A phenylalanine side chain marks the binding site on this bacterial Mop domain-containing protein, lying in a nonpolar patch with basic residues nearby. A 66-residue minibinder covers the site with two helices and an N-terminal loop. All structures and binding effects described here are predictions, and none has been measured.

Target sequence: MKTSARNVFHGKVVAVRSGAVNDEVELSVEGGQTIVASITQASTEKLGLKPGVEAMALIKASFVLLMNDAEDYLLSTRNQFNGTVAKVTPGAVNAEVLVDLPGGAGITSIVTMGSVDKLQLAPGKKVTAIVKAMHVILAVSK

Starting binder: YENIVWNDDLAQQLRLIWADLRENGNQDEVDDFKQWVRDLFSDMVASGGMTQAEADEFMAMMDAES

The two are predicted to dock like this:
């Protein structure tokens, strides 16, 4: 499925924090990153999410945003991953951009070709990948 | 793909994203998410984590609410 690029990260819950509306679940994933998901309290209970539980984070590639030189000054998002562009695969309207993260993991973003030009995305370019916590889907495998 | 199993909690997570896109997104974003979900469901049906009937029902809901 060419238009349906997705990121799957396997990991273990390290924290669950109650919020005003939703819970924030922190998942330590293979490769060393921590991913934060915002889900309802009902889902946290039903999925049995607590420290030590194995889970997967699923992220639609177009929900992964890229920016240059962003270290931490966009603090409204819970997931900010510094990385290096490994590959840019251009299409007619959009490009698929693979970003290597510290620890050997990768994250795929889909951006417009305009963004490729504006951000000068090319292999070796340092970027920050950004994902809203509400766009992280948590699943448990059976 | 990932041996993901369909359940009420996965459905709820997708519905919350869907609701946000209907409220705050444009038609291209809505259409793109629907196709992405359709493709995800195709993979889940193929792996045995979801029935075709479950996939059809959820997609029909999204189509009706588009």
């Amino acid at each position: 499925m060419k238009t349906s690029a997705r990121n799957v990260f396997h990991g273990k819950v390290v924290a669950v924090r109650s919020g005003a509306v939703n819970d924030e679940v922190e998942l330590s994933v293979e490769g060393g990153q921590t991913i934060v998901a915002s889900i309802t309290q009902a889902s946290t209970e039903k999925l049995g999410l607590k420290p030590g539980v194995e889970a997967m984070a699923l992220i639609k590639a177009s929900f992964v945003l890229l920016m240059n030189d962003a270290e931490d000054y966009l603090l409204s998002t819970r997931n900010q991953f510094n990385g290096t562009v490994a590959k840019v695969t251009p299409g007619a309207v959009n490009a698929e951009v693979l970003v290597d993260l510290p620890g050997g993991a990768g994250i795929t973003s889909i951006v417009t070709m305009g963004s490729v030009d504006k951000l000068q995305l090319a292999p070796g370019k340092k970027v920050t990948a950004i994902v809203k916590a509400m766009h992280v889907i948590l699943a448990v495998s059976k | 793909y990932e041996n993901i199993v369909w359940n009420d909690d996965l459905a709820q997570q997708l519905r919350l994203i869907w609701a946000d896109l209907r409220e705050n997104g444009n038609q291209d974003e809505v259409d793109d998410f629907k196709q992405w979900v359709r493709d995800l469901f195709s993979d889940m049906v193929a792996s045995g984590g979801m029935t075709q009937a479950e996939a059809d029902e959820f997609m029909a809901m999204m189509d009706a609410e588009s």

The binder's first helix crosses the target's Leu47, Ile137 and that phenylalanine, Phe63, while its second faces target Arg6 and Lys60. Edits always name binder residues. Each candidate is made from, and compared with, the template, meaning the best design so far. Only a candidate that ranks higher replaces it.

## Candidate 1: position 39

The edit p.Asp39Gly removes a second-helix side chain that hydrogen-bonds to target Ser4. Predicted binding is essentially unchanged. Glycine only grazes target Arg6, so the bond to Ser4 appears dispensable.

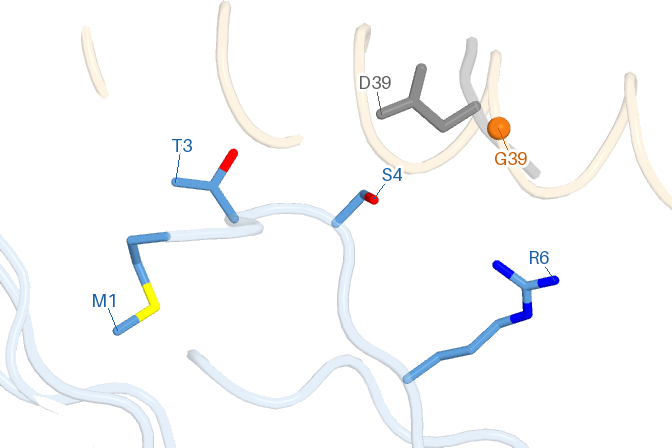
The p.Asp39Gly site, with the old side chain in gray, the new residue in orange, and target Thr3, Ser4 and Arg6 in blue. Throughout, dashed lines are the polar contacts of just the one model drawn; the text goes by what most predictions agree on, which may be fewer bonds.

## Candidate 2: position 32

In the second helix, p.Asp32Glu lengthens an acid that forms a salt bridge with target Lys60 and a hydrogen bond with target Ser62. The candidate ranks level with the template. Glutamate gives up Ser62 but keeps the salt bridge and lies against Lys60, suggesting that either acid serves.

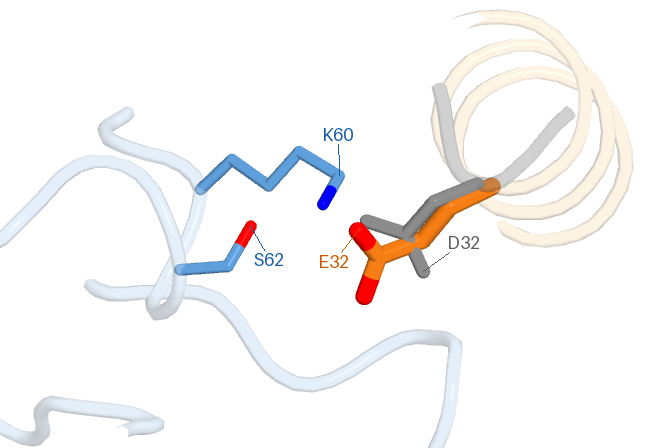
The edit p.Asp32Glu beside target Lys60 and Ser62.

## Candidate 3: positions 5 and 20

Here p.Val5Ser replaces a loop residue resting on target Lys142, and p.Asp20Glu extends a first-helix acid lying against target Met134. The ranking hardly moves. Ser5 has no stable partner, while Glu20 still meets Met134. The loop contact seems expendable and the longer acid acceptable.

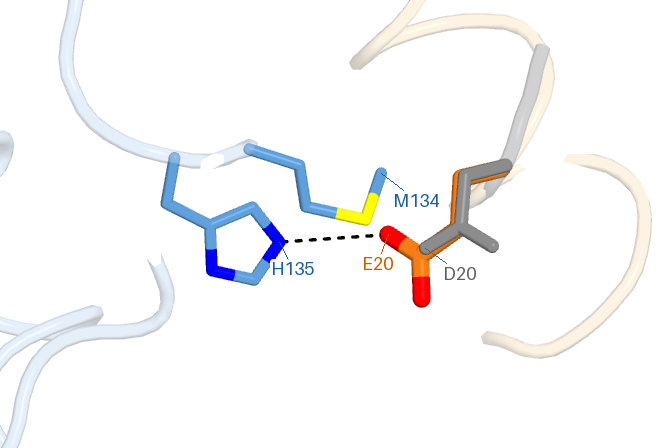
The edit p.Asp20Glu with target Met134 and His135.

## Candidate 4: positions 17 and 46

The edit p.Ile17Ala shortens a first-helix residue seated among target Phe63, His135 and Ile137. It comes with p.Ala46Ser, at a second-helix position without lasting target contact. This candidate is expected to be a weaker binder. It cannot be placed reliably on the target, so its contacts are unknown. Loss of isoleucine's nonpolar bulk is the likelier cause, although neither edit is tested alone.

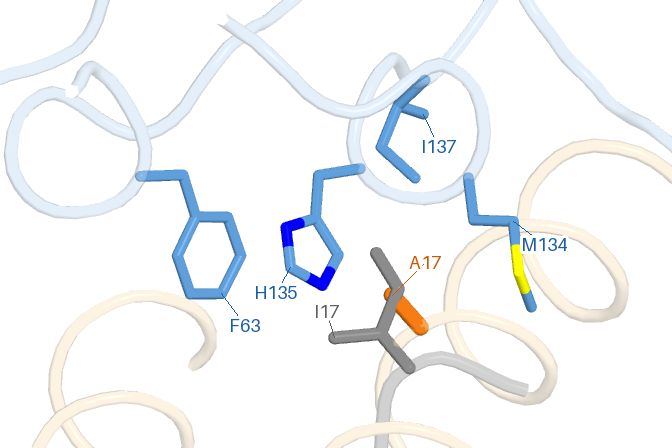
The edit p.Ile17Ala among target Phe63, His135 and Ile137.

## Candidate 5: positions 1 and 36

With p.Tyr1Ser, the binder loses a terminal ring that leans on target Arg6. Alongside it, p.Trp36Phe shrinks a second-helix ring that touches target Ser4, Arg6, Leu58, Lys60 and Ile137 and hydrogen-bonds to the Ala5 backbone. Predicted binding stays about the same. Ser1 makes no persistent contact, and Phe36 retains its predecessor's partners except Leu58 and Ala5. A smaller aromatic ring may do most of the job, perhaps helped by binder Ile4 now reaching Leu58.

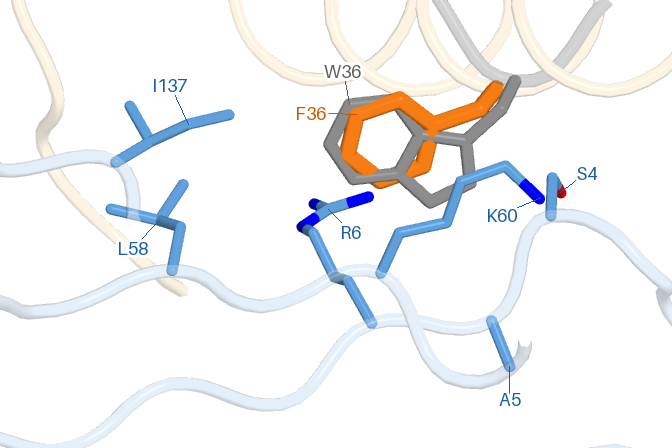
The edit p.Trp36Phe among target Ser4, Ala5, Arg6, Leu58, Lys60 and Ile137.

## Candidate 6: position 12

In the first helix, p.Gln12Arg replaces a residue that rests on target Thr40 and hydrogen-bonds to target Ser43. Candidate and template rank alike. Arginine reproduces both interactions, and its charge apparently adds little beside these neutral partners.

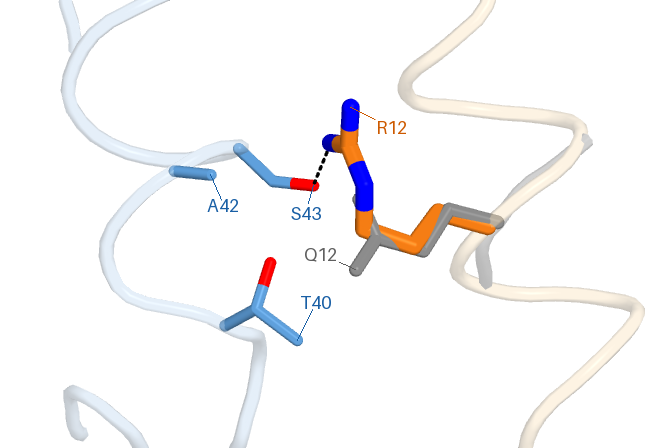
The edit p.Gln12Arg near target Thr40, Ala42 and Ser43.

## Candidate 7: position 3

The loop edit p.Asn3Ser alters a residue that only brushes target Ser141 and Lys142. No real change in binding is predicted. Serine is just as loosely engaged, near target Met56 and Ser141, as might be expected at the rim of an interface.

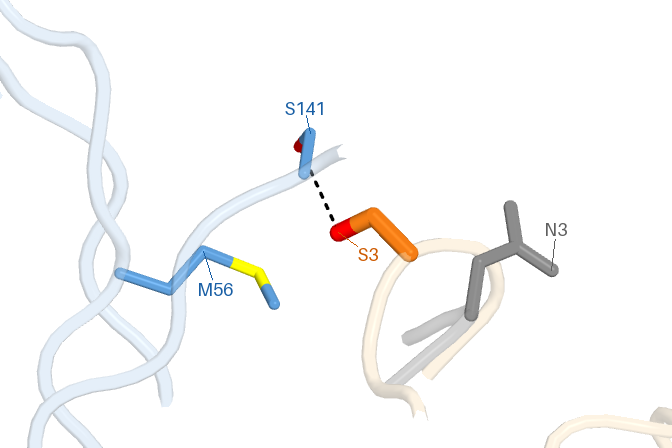
The edit p.Asn3Ser near target Met56 and Ser141.

## Candidate 8: position 21

The edit p.Leu21Val shortens a first-helix residue with no consistent target contact. The candidate ranks higher and becomes the template. Val21 settles against target Phe63, and neighbouring binder Asp20 gains a hydrogen bond to target His135. The compact side chain may let this end of the helix seat better. Binder Gln12 loses its bond to target Ser43, as it also does in several neutral candidates.

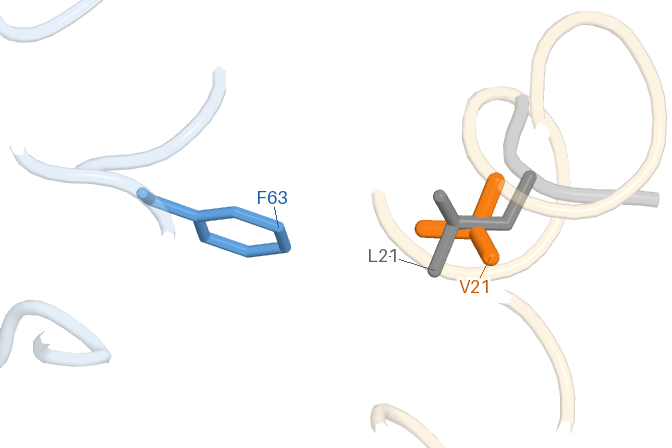
The edit p.Leu21Val beside target Phe63.

## Candidate 9: positions 4 and 43

In the loop, p.Ile4Val trims a residue now in light contact with target Met56 and Leu58. In the second helix, p.Asp43Leu removes an acid paired with target Arg6. Predicted binding is reduced. Val4 meets target Ala139, Leu43 scarcely reaches Arg6, and binder Trp36 and Leu40 both leave Leu58. The lost charge pairing, the looser packing or both could be responsible.

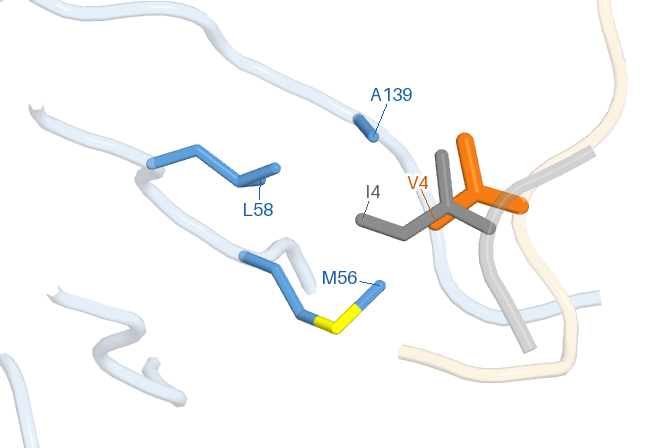
The edit p.Ile4Val with target Met56, Leu58 and Ala139.

## Candidate 10: positions 1 and 16

The edit p.Tyr1Ser returns, in a template where the tyrosine has no settled partner. It is joined by p.Leu16Ala, at a first-helix residue that skims target Thr40 and Met134. The result is expected to be a stronger binder, and both edits are carried forward. Ser1 lightly touches target His10, Ala16 does the same at Met134, and binder Gln12 regains its bond to target Ser43. Shedding poorly used bulk may help, but these contacts neither explain the gain clearly nor assign it to one edit.

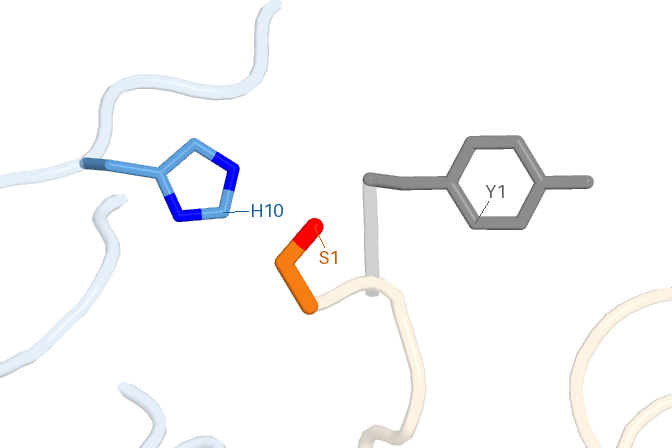
The edit p.Tyr1Ser near target His10, with the old binder laid onto the new pose.

## Candidate 11: position 40

With p.Leu40Phe, a ring replaces a second-helix leucine that lies against target Arg6. This candidate ranks lower. Phe40 contacts target Leu58 instead, and binder Trp36 also loses Arg6. The larger, stiffer side chain may disturb the tryptophan one helical turn away.

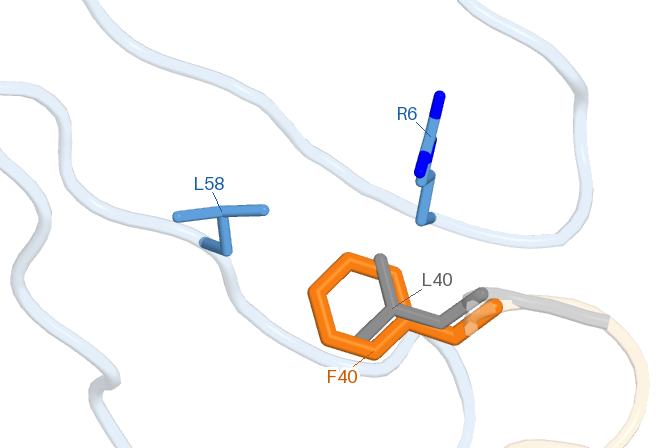
The edit p.Leu40Phe with target Arg6 and Leu58.

## Candidate 12: positions 20 and 43

The edit p.Asp20Lys reverses the charge of a residue that touches target Met134 and hydrogen-bonds to His135, while p.Asp43Glu lengthens the partner of target Arg6. Weaker binding is predicted. Glu43 preserves the salt bridge, whereas Lys20 keeps Met134 but loses the histidine bond. Suspicion falls on position 20, since a charged lysine cannot accept a hydrogen bond, though the paired edits leave this unproven.

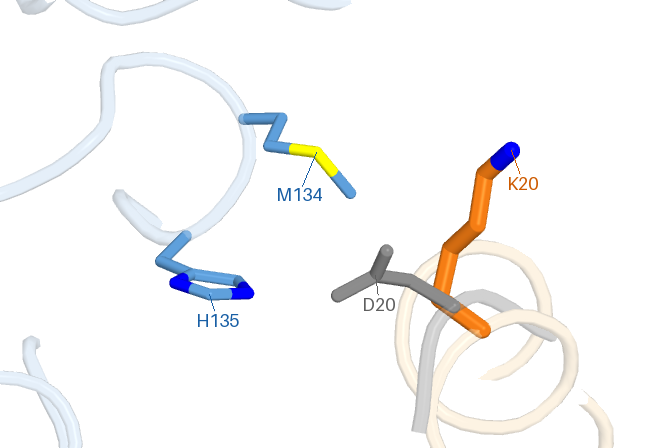
The edit p.Asp20Lys beside target Met134 and His135.

## Candidate 13: positions 7 and 20

Here p.Asn7Thr changes a loop residue with no regular target contact, and p.Asp20Phe replaces the acid that engages target Met134 and His135. The candidate ranks far lower. Thr7 remains unengaged, and Phe20 lies on Met134 without bonding to His135. Taken with the glutamate and lysine variants, this suggests that position 20 prefers an acid, although each variant carries a second edit.

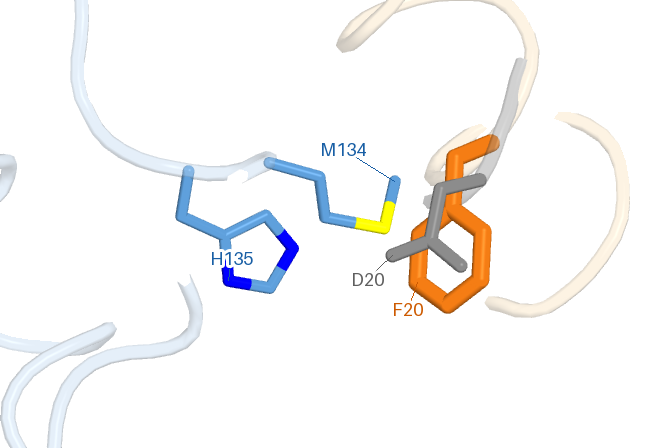
The edit p.Asp20Phe beside target Met134 and His135.

## Candidate 14: position 9

Early in the first helix, p.Asp9Ala removes a carboxylate lying against target Lys46 and Leu47. Predicted binding is improved, and Ala9 enters the template. Alanine touches both residues and target Ser43 as well. A methyl group probably fits here without the cost of stripping water from a charge beside leucine. The gain comes even though binder Asp43 loses its salt bridge to target Arg6 and binder Trp36 loses its hold on target Ala5 and Arg6.

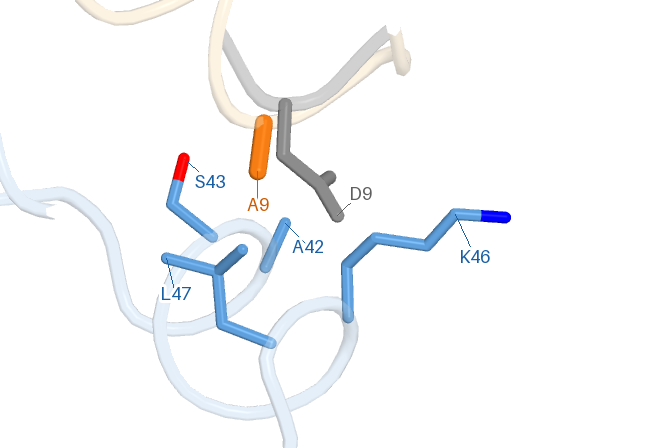
The edit p.Asp9Ala among target Ser43, Lys46 and Leu47.

## Candidate 15: position 9

The edit p.Ala9Tyr puts a large ring where alanine meets target Ser43, Lys46 and Leu47. A much weaker binder is expected. Tyrosine reaches target Ile39, Ser43, Leu47, Leu49 and Leu138, but leaves Lys46. Wider contact need not mean a better fit: the ring may crowd a space suited to a small side chain.

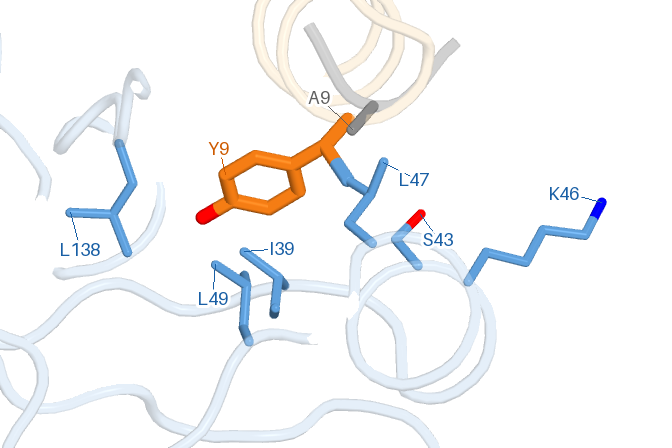
The edit p.Ala9Tyr among target Ile39, Ser43, Lys46, Leu47, Leu49 and Leu138.

## Candidate 16: position 13

With p.Gln13Phe, the first helix loses a residue that lies against target Ile39 and Ile137 and hydrogen-bonds to the Leu138 backbone. Predicted binding is sharply reduced. No dependable placement emerges, so new contacts cannot be described. Glutamine plausibly satisfies a polar backbone group within nonpolar surroundings, which a bulky phenyl ring cannot do.

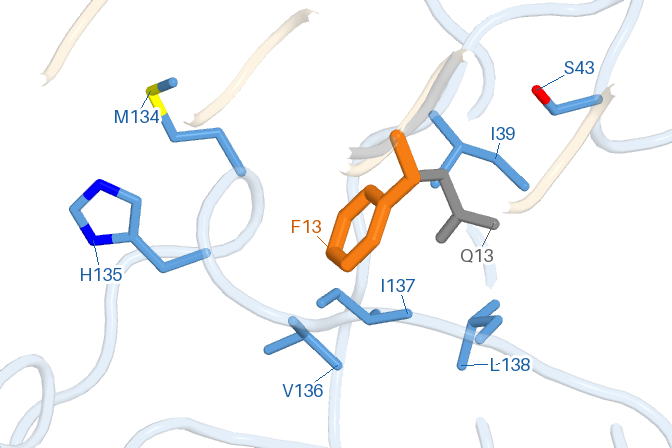
The p.Gln13Phe variant laid onto the earlier design's pose, near target Ile39, Ile137 and Leu138.

## Candidate 17: position 12

The edit p.Gln12Tyr replaces a glutamine now hydrogen-bonded to target Thr40 and Ser43. The rank is practically unchanged. Tyrosine trades those bonds for contact with target Ala42, and binder Asp43 gains a bond to the target's Ser4 backbone. Since arginine is also tolerated, position 12 seems far more permissive than position 13.

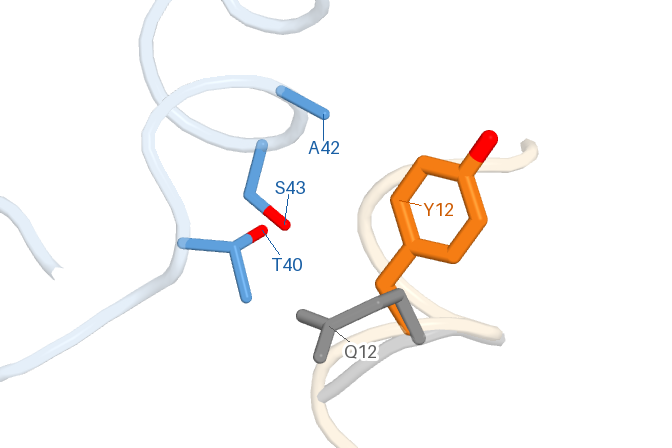
The edit p.Gln12Tyr near target Thr40, Ala42 and Ser43.

## Candidate 18: position 3

In the loop, p.Asn3Asp adds a charge where asparagine grazes target Val140, Ser141 and Lys142. Predicted binding holds steady. Aspartate stays in marginal contact with Ser141 and Lys142 and forms no salt bridge, which probably explains its small influence.

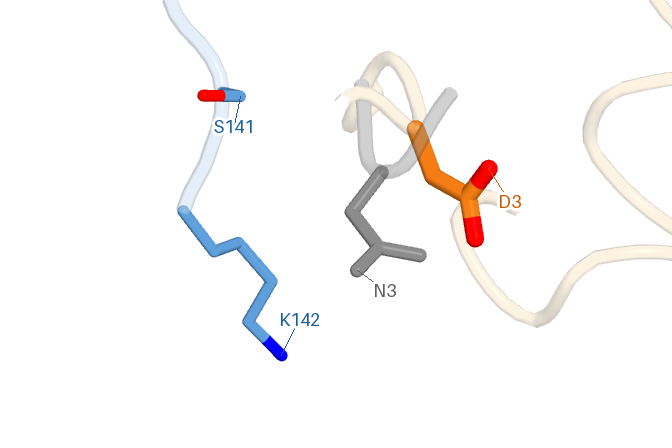
The edit p.Asn3Asp near target Ser141 and Lys142.

## Candidate 19: positions 10 and 42

The edit p.Leu10Val shortens a first-helix residue that just reaches target Ile137, and p.Ser42Asp adds an acid at a second-helix position lacking a stable partner. This candidate ranks higher, and both edits are kept. Val10 brushes target Leu138 and Ala139, while Asp42 stays unengaged. Elsewhere, binder Leu14 closes onto Ile137 and binder Trp36 recovers target Ala5 and Arg6, although binder Ile4 leaves Ala139. The benefit may come indirectly from better seating, and neither edit can be credited alone.

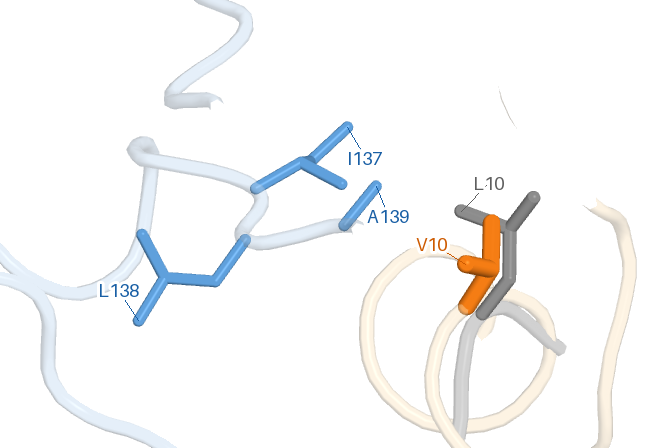
The edit p.Leu10Val with target Ile137, Leu138 and Ala139.

## What the target asks of a binder

Candidate 19 is the best of the series, ranking far higher than the start with a confidently predicted interface. It carries p.Tyr1Ser, p.Asp9Ala, p.Leu10Val, p.Leu16Ala, p.Leu21Val and p.Ser42Asp.

Final binder: SENIVWNDAVAQQLRAIWADVRENGNQDEVDDFKQWVRDLFDDMVASGGMTQAEADEFMAMMDAES

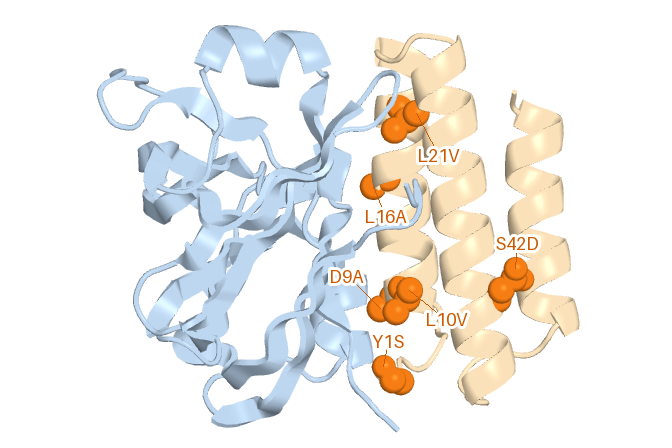
The final complex, with the target in pale blue, the binder in pale orange and side chains that differ from the start as orange spheres.

Along the binder's first helix, the predictions favor a small, uncharged residue at position 9 against target Lys46 and Leu47, and glutamine at 13 to bond with the target's Leu138 backbone. They prefer valine to leucine at 21, although its contact with target Phe63 is not a steady feature of the final model. Less directly, through paired edits, they favor isoleucine's nonpolar bulk at 17 over target Phe63 and Ile137, and an acid at 20 beside target His135.

Along the second helix, the favored designs place an acid at 32 against target Lys60, aromatic rings at 33 (never varied) and 36, and leucine at 40. They keep an acid at 43 near target Arg6, though that salt bridge comes and goes. Positions 3, 12 and 39 tolerate the substitutions tried, and the final N-terminal loop bonds backbone to backbone with target Val140 and Lys142.

The choices to avoid, by these predictions, are large rings at 9, 13 and 40, and probably a ring or positive charge at 20 and a truncated side chain at 17. The modelled site favors compact side chains that let the helices sit closely while the polar residues at 13 and 20 keep their partners.